Designing a minibinder against a CinA C-terminal domain

Our target is a CinA C-terminal domain-containing protein from Alphaproteobacteria: MPGASAYFLGGAVVYTRDARRVLMDISDEGMKGFRSSSEPYAKLLAEQMRSRFNCDWGLSETGAAGPTGNRYGDAAGHSCMAVAGPAAEVITLETGGNDRLANMQVFAATALKLLLRKLSE

We start from this 89-residue minibinder: KKEQKVAIIFVFEGDEDDEEDYEENVEVFIFVFTSDALKKIFRRLAKELGLDEDEDFDEALKAFFNLMMKLAKQSKGNGGALYFFFLSQ

Computed backbone of the complex, before any changes:
């Protein structure tokens, strides 16, 4: 898409815990007392994104996209999302499905809807 | 009417079939936009797909996410490495 770079300031895809730790600047010590796919962790991620990228808003999603659930007992389709900034909110979503791509789309759409709502308030 | 910046992270945990994988099978997508750019891209994409951004909101957001994912993957450097940012001009 010509001109997309004028709108898209950056992106990353990472596949390991170590790469996420480097990008998010969250040490193993900072992870103590948190688990993934939880509301407290979603809040941490959103706040860290806002701070690390020097933004007015941070948006996070952390969830078990599937096809299986996670080791914490969450079913596939479980996700927690947070907005940090001038206003804050944390929510939990259960899709009830186990298709990974479908869950990723719903998780992202729900998180983006939350953000867009906060931007318009 | 100050233009604001938004940093977005999606952490999609992978298949837990391998218990020794911990969080190794995870996909993380990171995006940084201005609020104006985010809204413009969303509205343009909805229009191109024939979606009403109010009546088909969820479908338009899914389409927007799919575009973001394509752009992030096209910018891939090292597997799992930090990617660069394009400043809006």
């Amino acid at each position: 898409m010509p001109g997309a770079s004028a709108y898209f300031l950056g992106g990353a895809v990472v596949y390991t815990r170590d790469a996420r730790r480097v990008l998010m600047d969250i040490s193993d010590e900072g992870m103590k007392g948190f688990r993934s796919s939880s509301e407290p962790y979603a809040k941490l991620l959103a706040e860290q994104m806002r701070s690390r990228f020097n933004c007015d808003w941070g948006l996070s999603e952390t969830g078990a996209a599937g096809p299986t659930g996670n080791r914490y007992g969450d079913a596939a389709g479980h996700s927690c999302m947070a907005v940090a900034g001038p206003a804050a909110e944390v929510i939990t979503l259960e899709t009830g499905g186990n298709d990974r791509l479908a869950n990723m789309q719903v998780f992202a759409a729900t998180a983006l809807k939350l953000l867009l709502r906060k931007l318009s308030e | 009417k100050k233009e604001q910046k938004v940093a977005i992270i999606f952490v999609f945990e992978g298949d837990e079939d391998d218990e020794e994988d911990y969080e190794e099978n995870v996909e993380v997508f990171i995006f940084v936009f201005t609020s104006d750019a985010l809204k413009k891209i969303f509205r343009r994409l909805a229009k191109e797909l024939g979606l009403d951004e109010d009546e088909d909101f969820d479908e338009a957001l899914k389409a927007f996410f799919n575009l973001m994912m394509k752009l992030a993957k096209q910018s891939k450097g090292n597997g799992g490495a930090l990617y660069f940012f394009f400043l809006s001009q």

The binder's first strand pairs with the target strand running from Trp57 to Gly63, while its second lies along target Leu9 to Val14. The binder's second helix rests against the target helix bearing Met104, Ala108 and Leu112. Every structure and outcome here is a model's prediction, and none is a measurement. Each round substitutes residues in the baseline, our best design so far.

Round 1. We begin with Phe10Ile and Leu82Phe. The binder's first-strand Phe10 sits against target Glu61, Ala108 and Leu112, while loop residue Leu82 grazes target Leu23. Against the baseline, the prediction is much weaker binding. Ile10 no longer reaches target Leu112, and nearby binder residues lose hydrogen bonds to target Arg100 and Ser37. The smaller side chain may underfill this site, though Phe82 could share the blame.

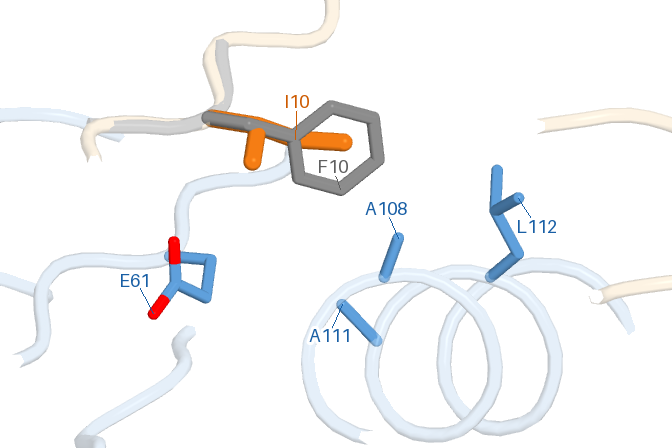
Phe10Ile among target Glu61, Ala108, Ala111 and Leu112, with the old side chain gray, the new one orange and target residues blue. Dashes in these pictures mark polar contacts in a single prediction; the text counts only contacts that most of the models share.

Round 2. Leu67Phe and Lys73Glu both fall in the binder's second helix. Leu67 brushes target Met1, and Lys73 has no lasting contact. This pair is predicted to impair binding. Phe67 holds nothing on the target, and Glu73 just skims target Tyr15. The contacts don't explain the decline.

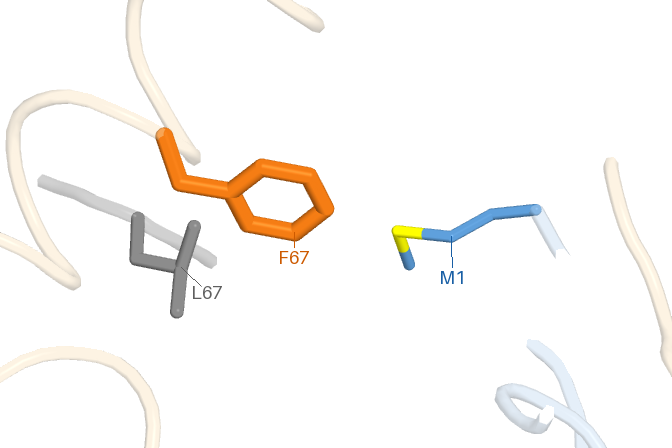
Leu67Phe, shown with target Met1.

Round 3. Next come Lys5Arg and Phe33Trp, one in each strand. Binder Lys5 pairs with target Asp56 and Trp57 and hydrogen-bonds to the backbone of Asn54; Phe33 leans on target Phe8. With these, the binder likely ranks below the baseline. Arg5 keeps the pairing but loses the Asn54 bond, and Trp33 leaves target Phe8. Either larger side chain may fit its place less well.

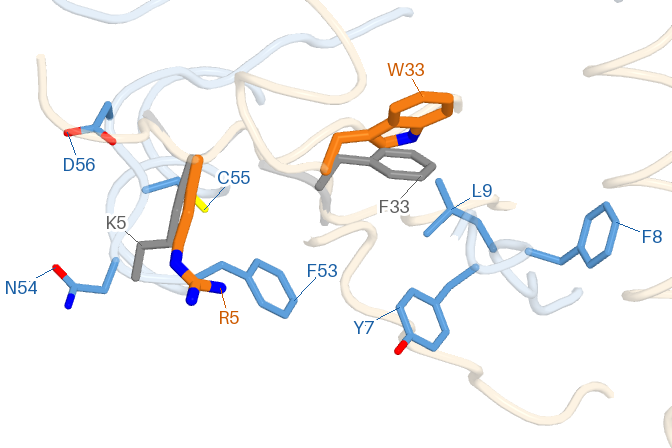
Lys5Arg and Phe33Trp near target Phe8, Leu9, Asn54 and Asp56.

Round 4. Now we try Ala7Val, Glu24Asp and Tyr83Lys. The binder's first-strand Ala7 faces target Met49, Phe53 and Cys55. In the loops, Glu24 has no stable partner and Tyr83 touches target Val13. Swapping these in should leave binding about the same. Val7 keeps alanine's contacts, suggesting room for a slightly larger nonpolar group. Lys83 adds backbone pairing with target Val13, while binder Phe10 slips off Leu112, so gains and losses may cancel. The baseline stays.

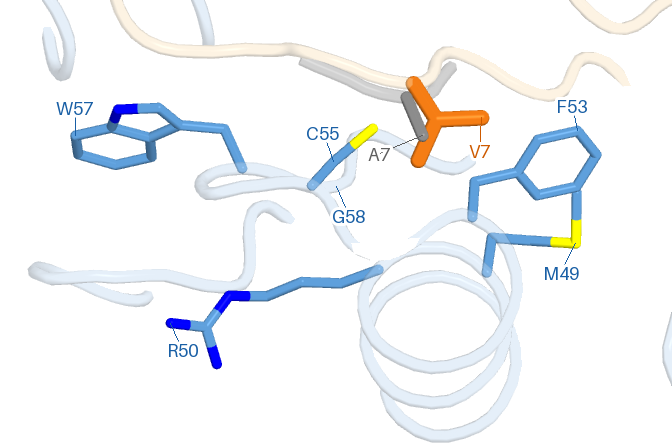
Ala7Val beside target Met49, Phe53, Cys55 and Trp57.

Round 5. Val11Pro and Phe12Ser alter the end of the first strand. Binder Val11 makes backbone hydrogen bonds with target Glu61 and Gly63, and Phe12 nestles against Glu61, Met104 and Phe107. Relative to the baseline, predicted binding is far weaker. No reliable arrangement of the complex emerges, so we have no new contacts to read. Proline lacks an amide hydrogen for strand pairing, and serine cannot replace an aromatic ring; either could be responsible.

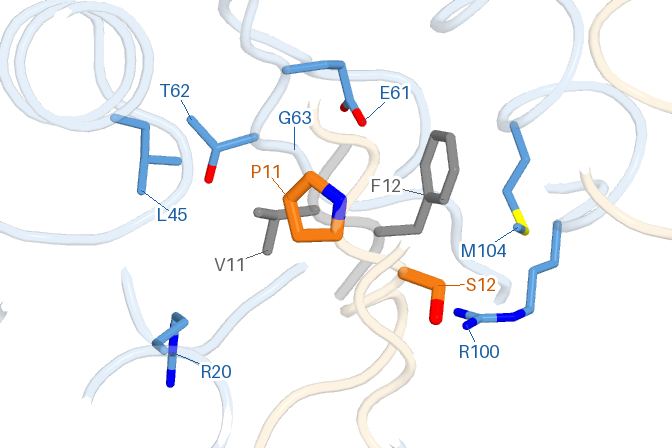
Val11Pro and Phe12Ser, with target Glu61, Thr62, Gly63 and Met104.

Round 6. Consider Arg44Lys, in the first helix, and Leu82Val. The old residues only graze target Met1 and Leu23, respectively. This pair isn't expected to move binding, and we keep the baseline. Lys44 has no regular partner, and Val82 still brushes target Leu23. The binder's second strand loses contact with target Phe8, Val13 and Val14, suggesting some slack on that side.

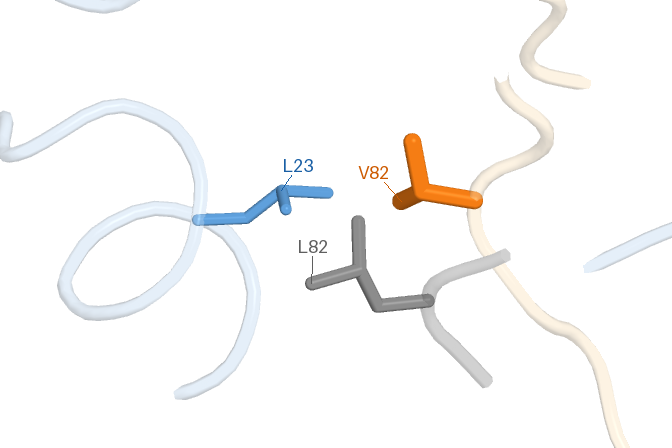
Leu82Val near target Leu23, with the old binder laid onto the new pose.

Round 7. Here we have Val6Arg, Phe31Asp and Phe86Leu. The binder's first-strand Val6 lies against target Trp57, Leu115 and Leu119. Second-strand Phe31 touches target Phe8, and loop residue Phe86 pairs with target Leu9. With these, the binder likely ranks far below the baseline. It docks differently: Arg6 meets target Tyr7, Leu86 meets Phe8, and Asp31 finds no partner. Putting charges onto two hydrophobic patches plausibly disfavors the original arrangement.

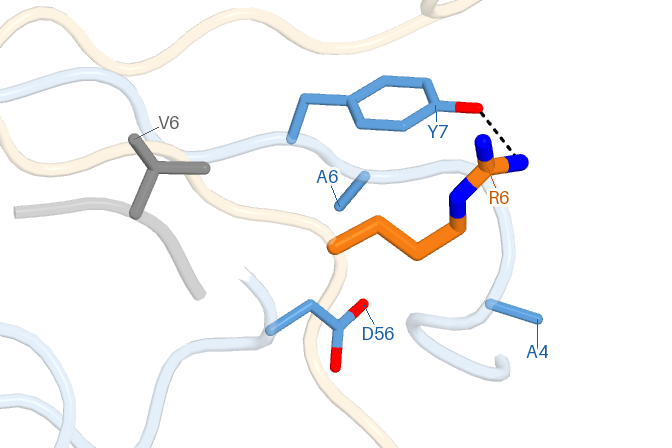
Val6Arg with target Ala4, Ala6, Tyr7 and Asp56, the old binder laid onto the new pose.

Round 8. Take Lys5Met, Ile8Val and Glu13Pro. Binder Lys5 bonds to target Asn54, and Ile8 touches Leu59 and Leu115. Glu13, just past the strand, hydrogen-bonds to target Ser36, Ser37, Asn70 and Gly63. Swapping these in is expected to leave a weaker binder. Met5 loses Asn54, Val8 falls short of Leu115, and Pro13 retains only a backbone bond to target Arg100. Binder Val11 also unpairs from Gly63. Losing that polar network may matter most, but we cannot separate the effects.

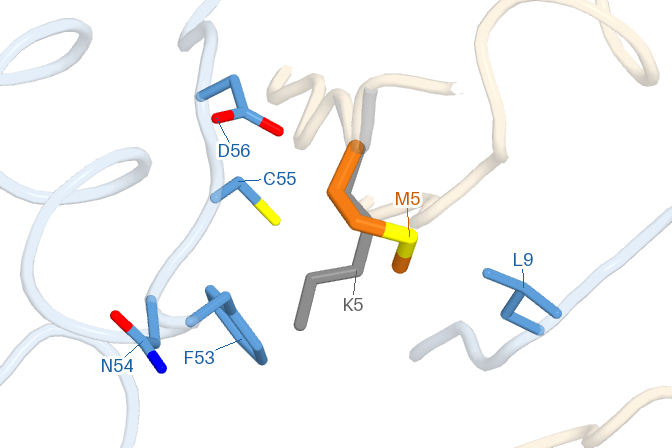
Lys5Met near target Leu9, Asn54, Cys55 and Asp56.

Round 9. We turn to Gln4Arg, Ala37Asn and Leu71Phe. Just before the first strand, binder Gln4 rests on target Asp56 and hydrogen-bonds to Trp57. In the helices, Ala37 skims target Tyr7 and Leu71 touches Phe8. Compared with the baseline, computed binding is weaker. Arg4 scarcely reaches Asp56, the other two new residues make no lasting contact, and binder Val6 loses target Leu119. The start of the strand may be less well anchored.

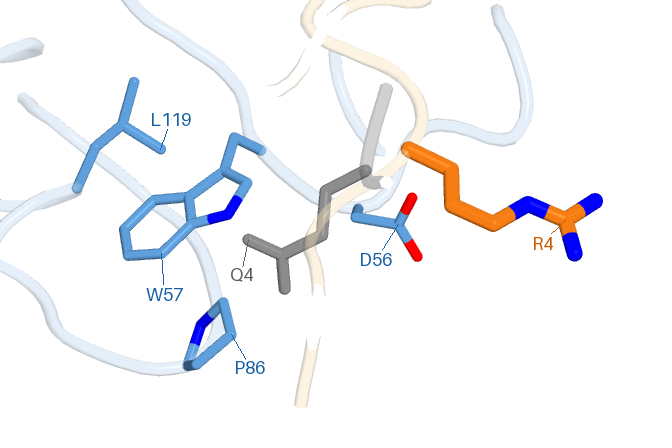
Gln4Arg with target Asp56, Trp57, Pro86 and Leu119.

Round 10. The substitutions are Ile41Asn and Phe84Gly. The binder's first-helix Ile41 brushes target Phe8, and loop residue Phe84 brushes Leu9 and Gly11. This pair is predicted to improve binding, and it becomes the baseline. Asn41 makes no steady contact and Gly84 grazes target Gly10. Binder Phe86 now leans on target Phe8, while Phe64 leaves Leu112. Removing bulk may let the loop settle, but the contacts offer no clear explanation.

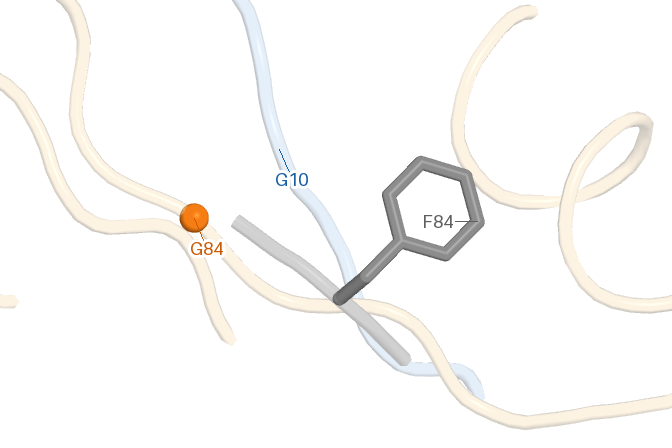
Phe84Gly beside target Gly10, with the old binder laid onto the new pose.

Round 11. Next are Glu27Asn and Phe86Ser. The binder's second-strand Glu27 forms a salt bridge with target Arg100, and Phe86 touches target Phe8. With these, the binder likely ranks far below the baseline. Asn27 still hydrogen-bonds to Arg100 but offers no opposing charge, and Ser86 loses hold of the target. The missing salt bridge is a plausible cause, as is the missing aromatic ring.

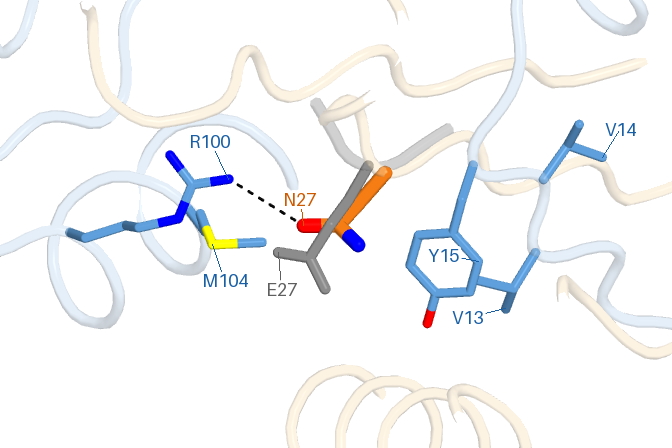
Glu27Asn near target Val13, Tyr15, Arg100 and Met104.

Round 12. Leu67Met and Ala72Gly change second-helix residues that have no consistent target contact. Swapping them in should leave an equally good binder, so the baseline holds. Met67 stays clear of the target, and Gly72 skims target Val13. Binder Phe86 loses target Phe8, which suggests that this particular contact is dispensable.

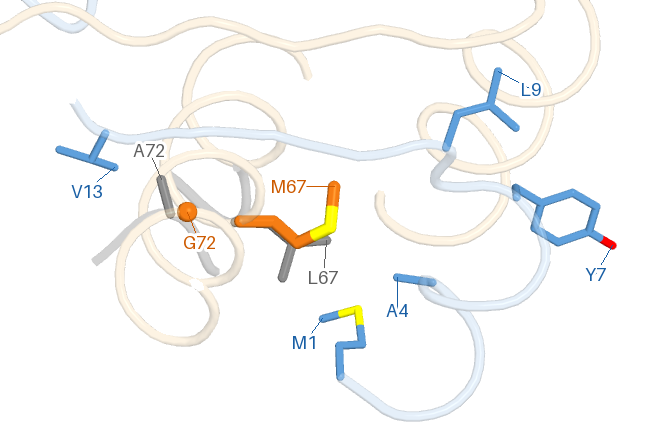
Ala72Gly and Leu67Met, with target Met1, Tyr7, Leu9 and Val13.

Round 13. Now come Val6Glu, Phe10Tyr and Phe86Leu. Binder Val6 covers target Trp57, Leu115 and Leu119; Phe10 meets Glu61, Ala108 and Leu112; and Phe86 touches Phe8. Against the baseline, predicted binding is much weaker. The complex has no dependable modelled arrangement. As in round 7, a charge at position 6 would face a greasy patch, though tyrosine's hydroxyl or the recurring Phe86Leu could also contribute.

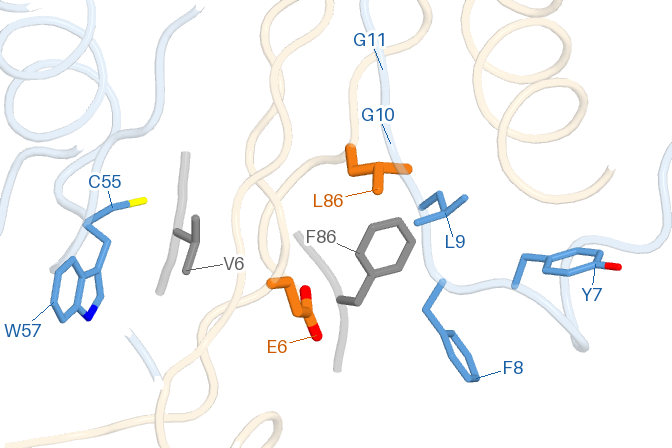
Val6Glu and Phe86Leu near target Phe8, Leu9, Cys55 and Trp57, with the variant laid onto the earlier design's pose.

Round 14. We try Val11Arg, Val28Ile and Lys62Ile. Binder Val11 pairs with the target strand and touches Thr62. Second-strand Val28 grazes target Ala12 and Val13, and second-helix Lys62 grazes Gln105, Val106 and Ala109. This trio is expected to strengthen binding, and it is our new baseline. Arg11 keeps the backbone pairing and reaches target Tyr41, Ile28 settles against target Arg20, and Ile62 against Gln105. Each adds packing, so the gain may be shared.

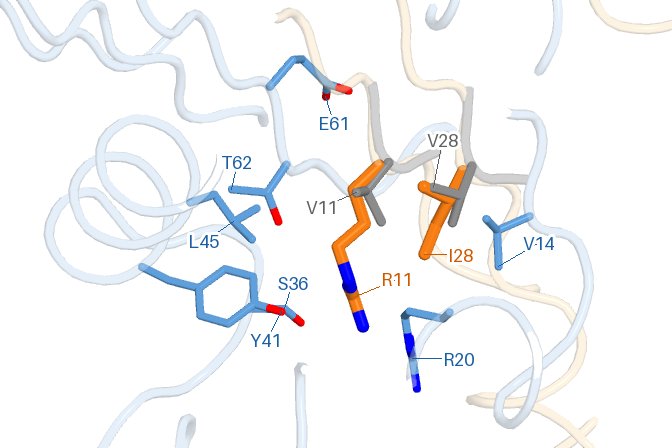
Val11Arg and Val28Ile among target Arg20, Tyr41, Glu61 and Thr62.

Round 15. Consider Glu24Asp and Lys76Asn. In this baseline, binder Glu24 forms a salt bridge with target Arg17, and second-helix Lys76 lies on target Tyr15. With these, the binder likely ranks alongside the baseline, which we retain. Asp24 trades the bridge for a backbone hydrogen bond to target Arg20, and Asn76 shifts to target Thr16. These outlying contacts seem interchangeable.

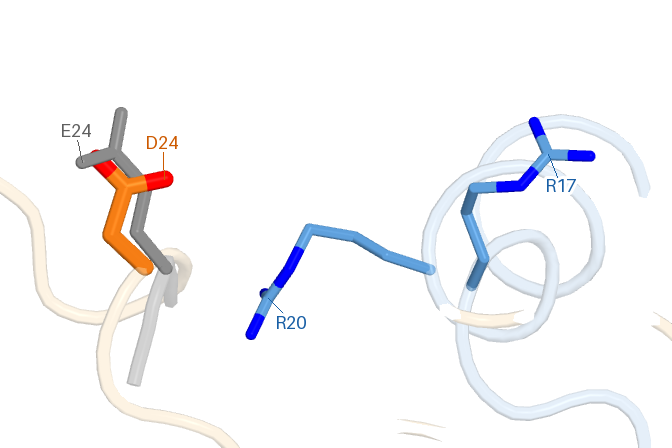
Glu24Asp with target Arg17 and Arg20.

Round 16. Here are Phe12Trp and Glu13Thr. Binder Phe12 sits against target Glu61, Met104 and Phe107, while Glu13 hydrogen-bonds to target Ser36, Ser37, Asn70, Gly63 and Arg100. Swapping these in is predicted to leave a weaker binder. Trp12 keeps its packing and adds a hydrogen bond to Glu61, but Thr13 makes only backbone bonds, with target Gly63 and Ala65. Threonine is probably too short for the polar network, echoing round 8, although the larger ring may also carry a cost.

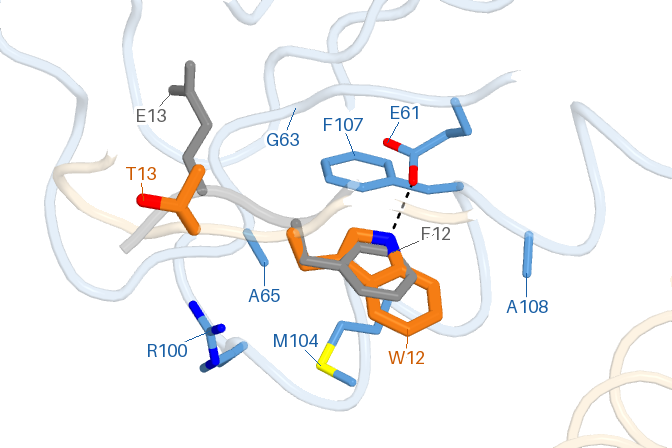
Glu13Thr and Phe12Trp near target Glu61, Gly63, Ala65, Met104 and Phe107.

Round 17. Take Glu23Lys and Ile30Thr. The binder's loop residue Glu23 forms a salt bridge with target Arg71. Second-strand Ile30 pairs with target Ala12 and contacts Met49 and Phe53. Relative to the baseline, predicted binding is equivalent, and neither substitution is kept. Lys23 only brushes target Arg17, and Thr30 retains just Met49. These losses cost surprisingly little, perhaps because the first strand does more of the holding.

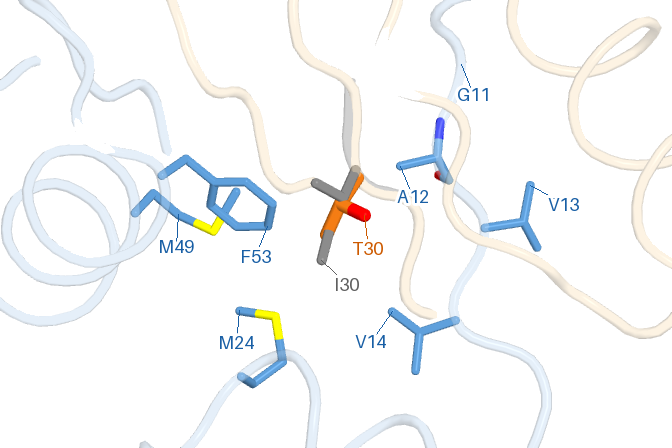
Ile30Thr with target Ala12, Met49 and Phe53.

Our best design comes from round 14 and carries Val11Arg, Val28Ile, Ile41Asn, Lys62Ile and Phe84Gly. It is predicted to bind better than the starting design, with a confidently modelled interface.

Its sequence is: KKEQKVAIIFRFEGDEDDEEDYEENVEIFIFVFTSDALKKNFRRLAKELGLDEDEDFDEALIAFFNLMMKLAKQSKGNGGALYGFFLSQ

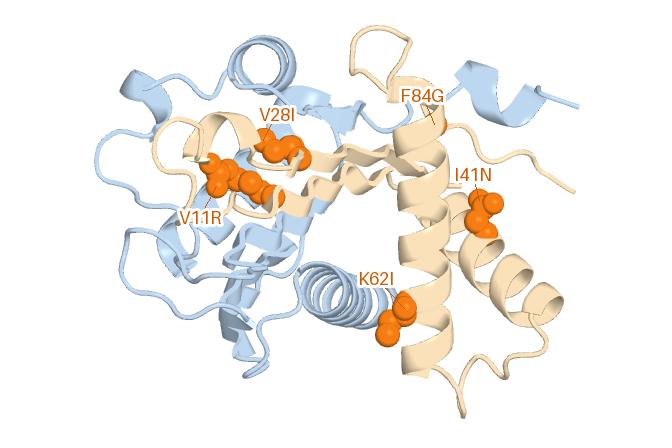
The final complex, with the target pale blue, the binder pale orange and side chains that differ from the start as orange spheres.

So what does this target want? Since substitutions always came in groups, the lessons about single positions are inferences. The predictions favor an unbroken binder strand, from Lys5 to position 11, paired with target Asp56 to Gly63. Along it they favor nonpolar side chains: Val6 against target Trp57, Leu115 and Leu119, alanine or valine at 7, Ile8 reaching Leu115, and phenylalanines at 10 and 12 against the target's Met104 to Leu112 stretch. Position 11 accommodates a long arginine that reaches target Tyr41.

At the strand's ends, the predictions favor polar anchors: binder Gln4 and Lys5 for target Trp57 and Asn54, and Glu13 for target Ser36, Ser37 and Asn70. Beyond it, they favor Glu27 opposite target Arg100, and isoleucines at 28 and 62 against target Arg20 and Gln105. The binder's salt bridges at 23 and 24 appear optional.

The predictions argue against charge at binder position 6, proline at 11 or 13, and shortening Glu13. They also favor keeping Phe86, since every variant replacing it fares much worse, although its target contacts don't explain why.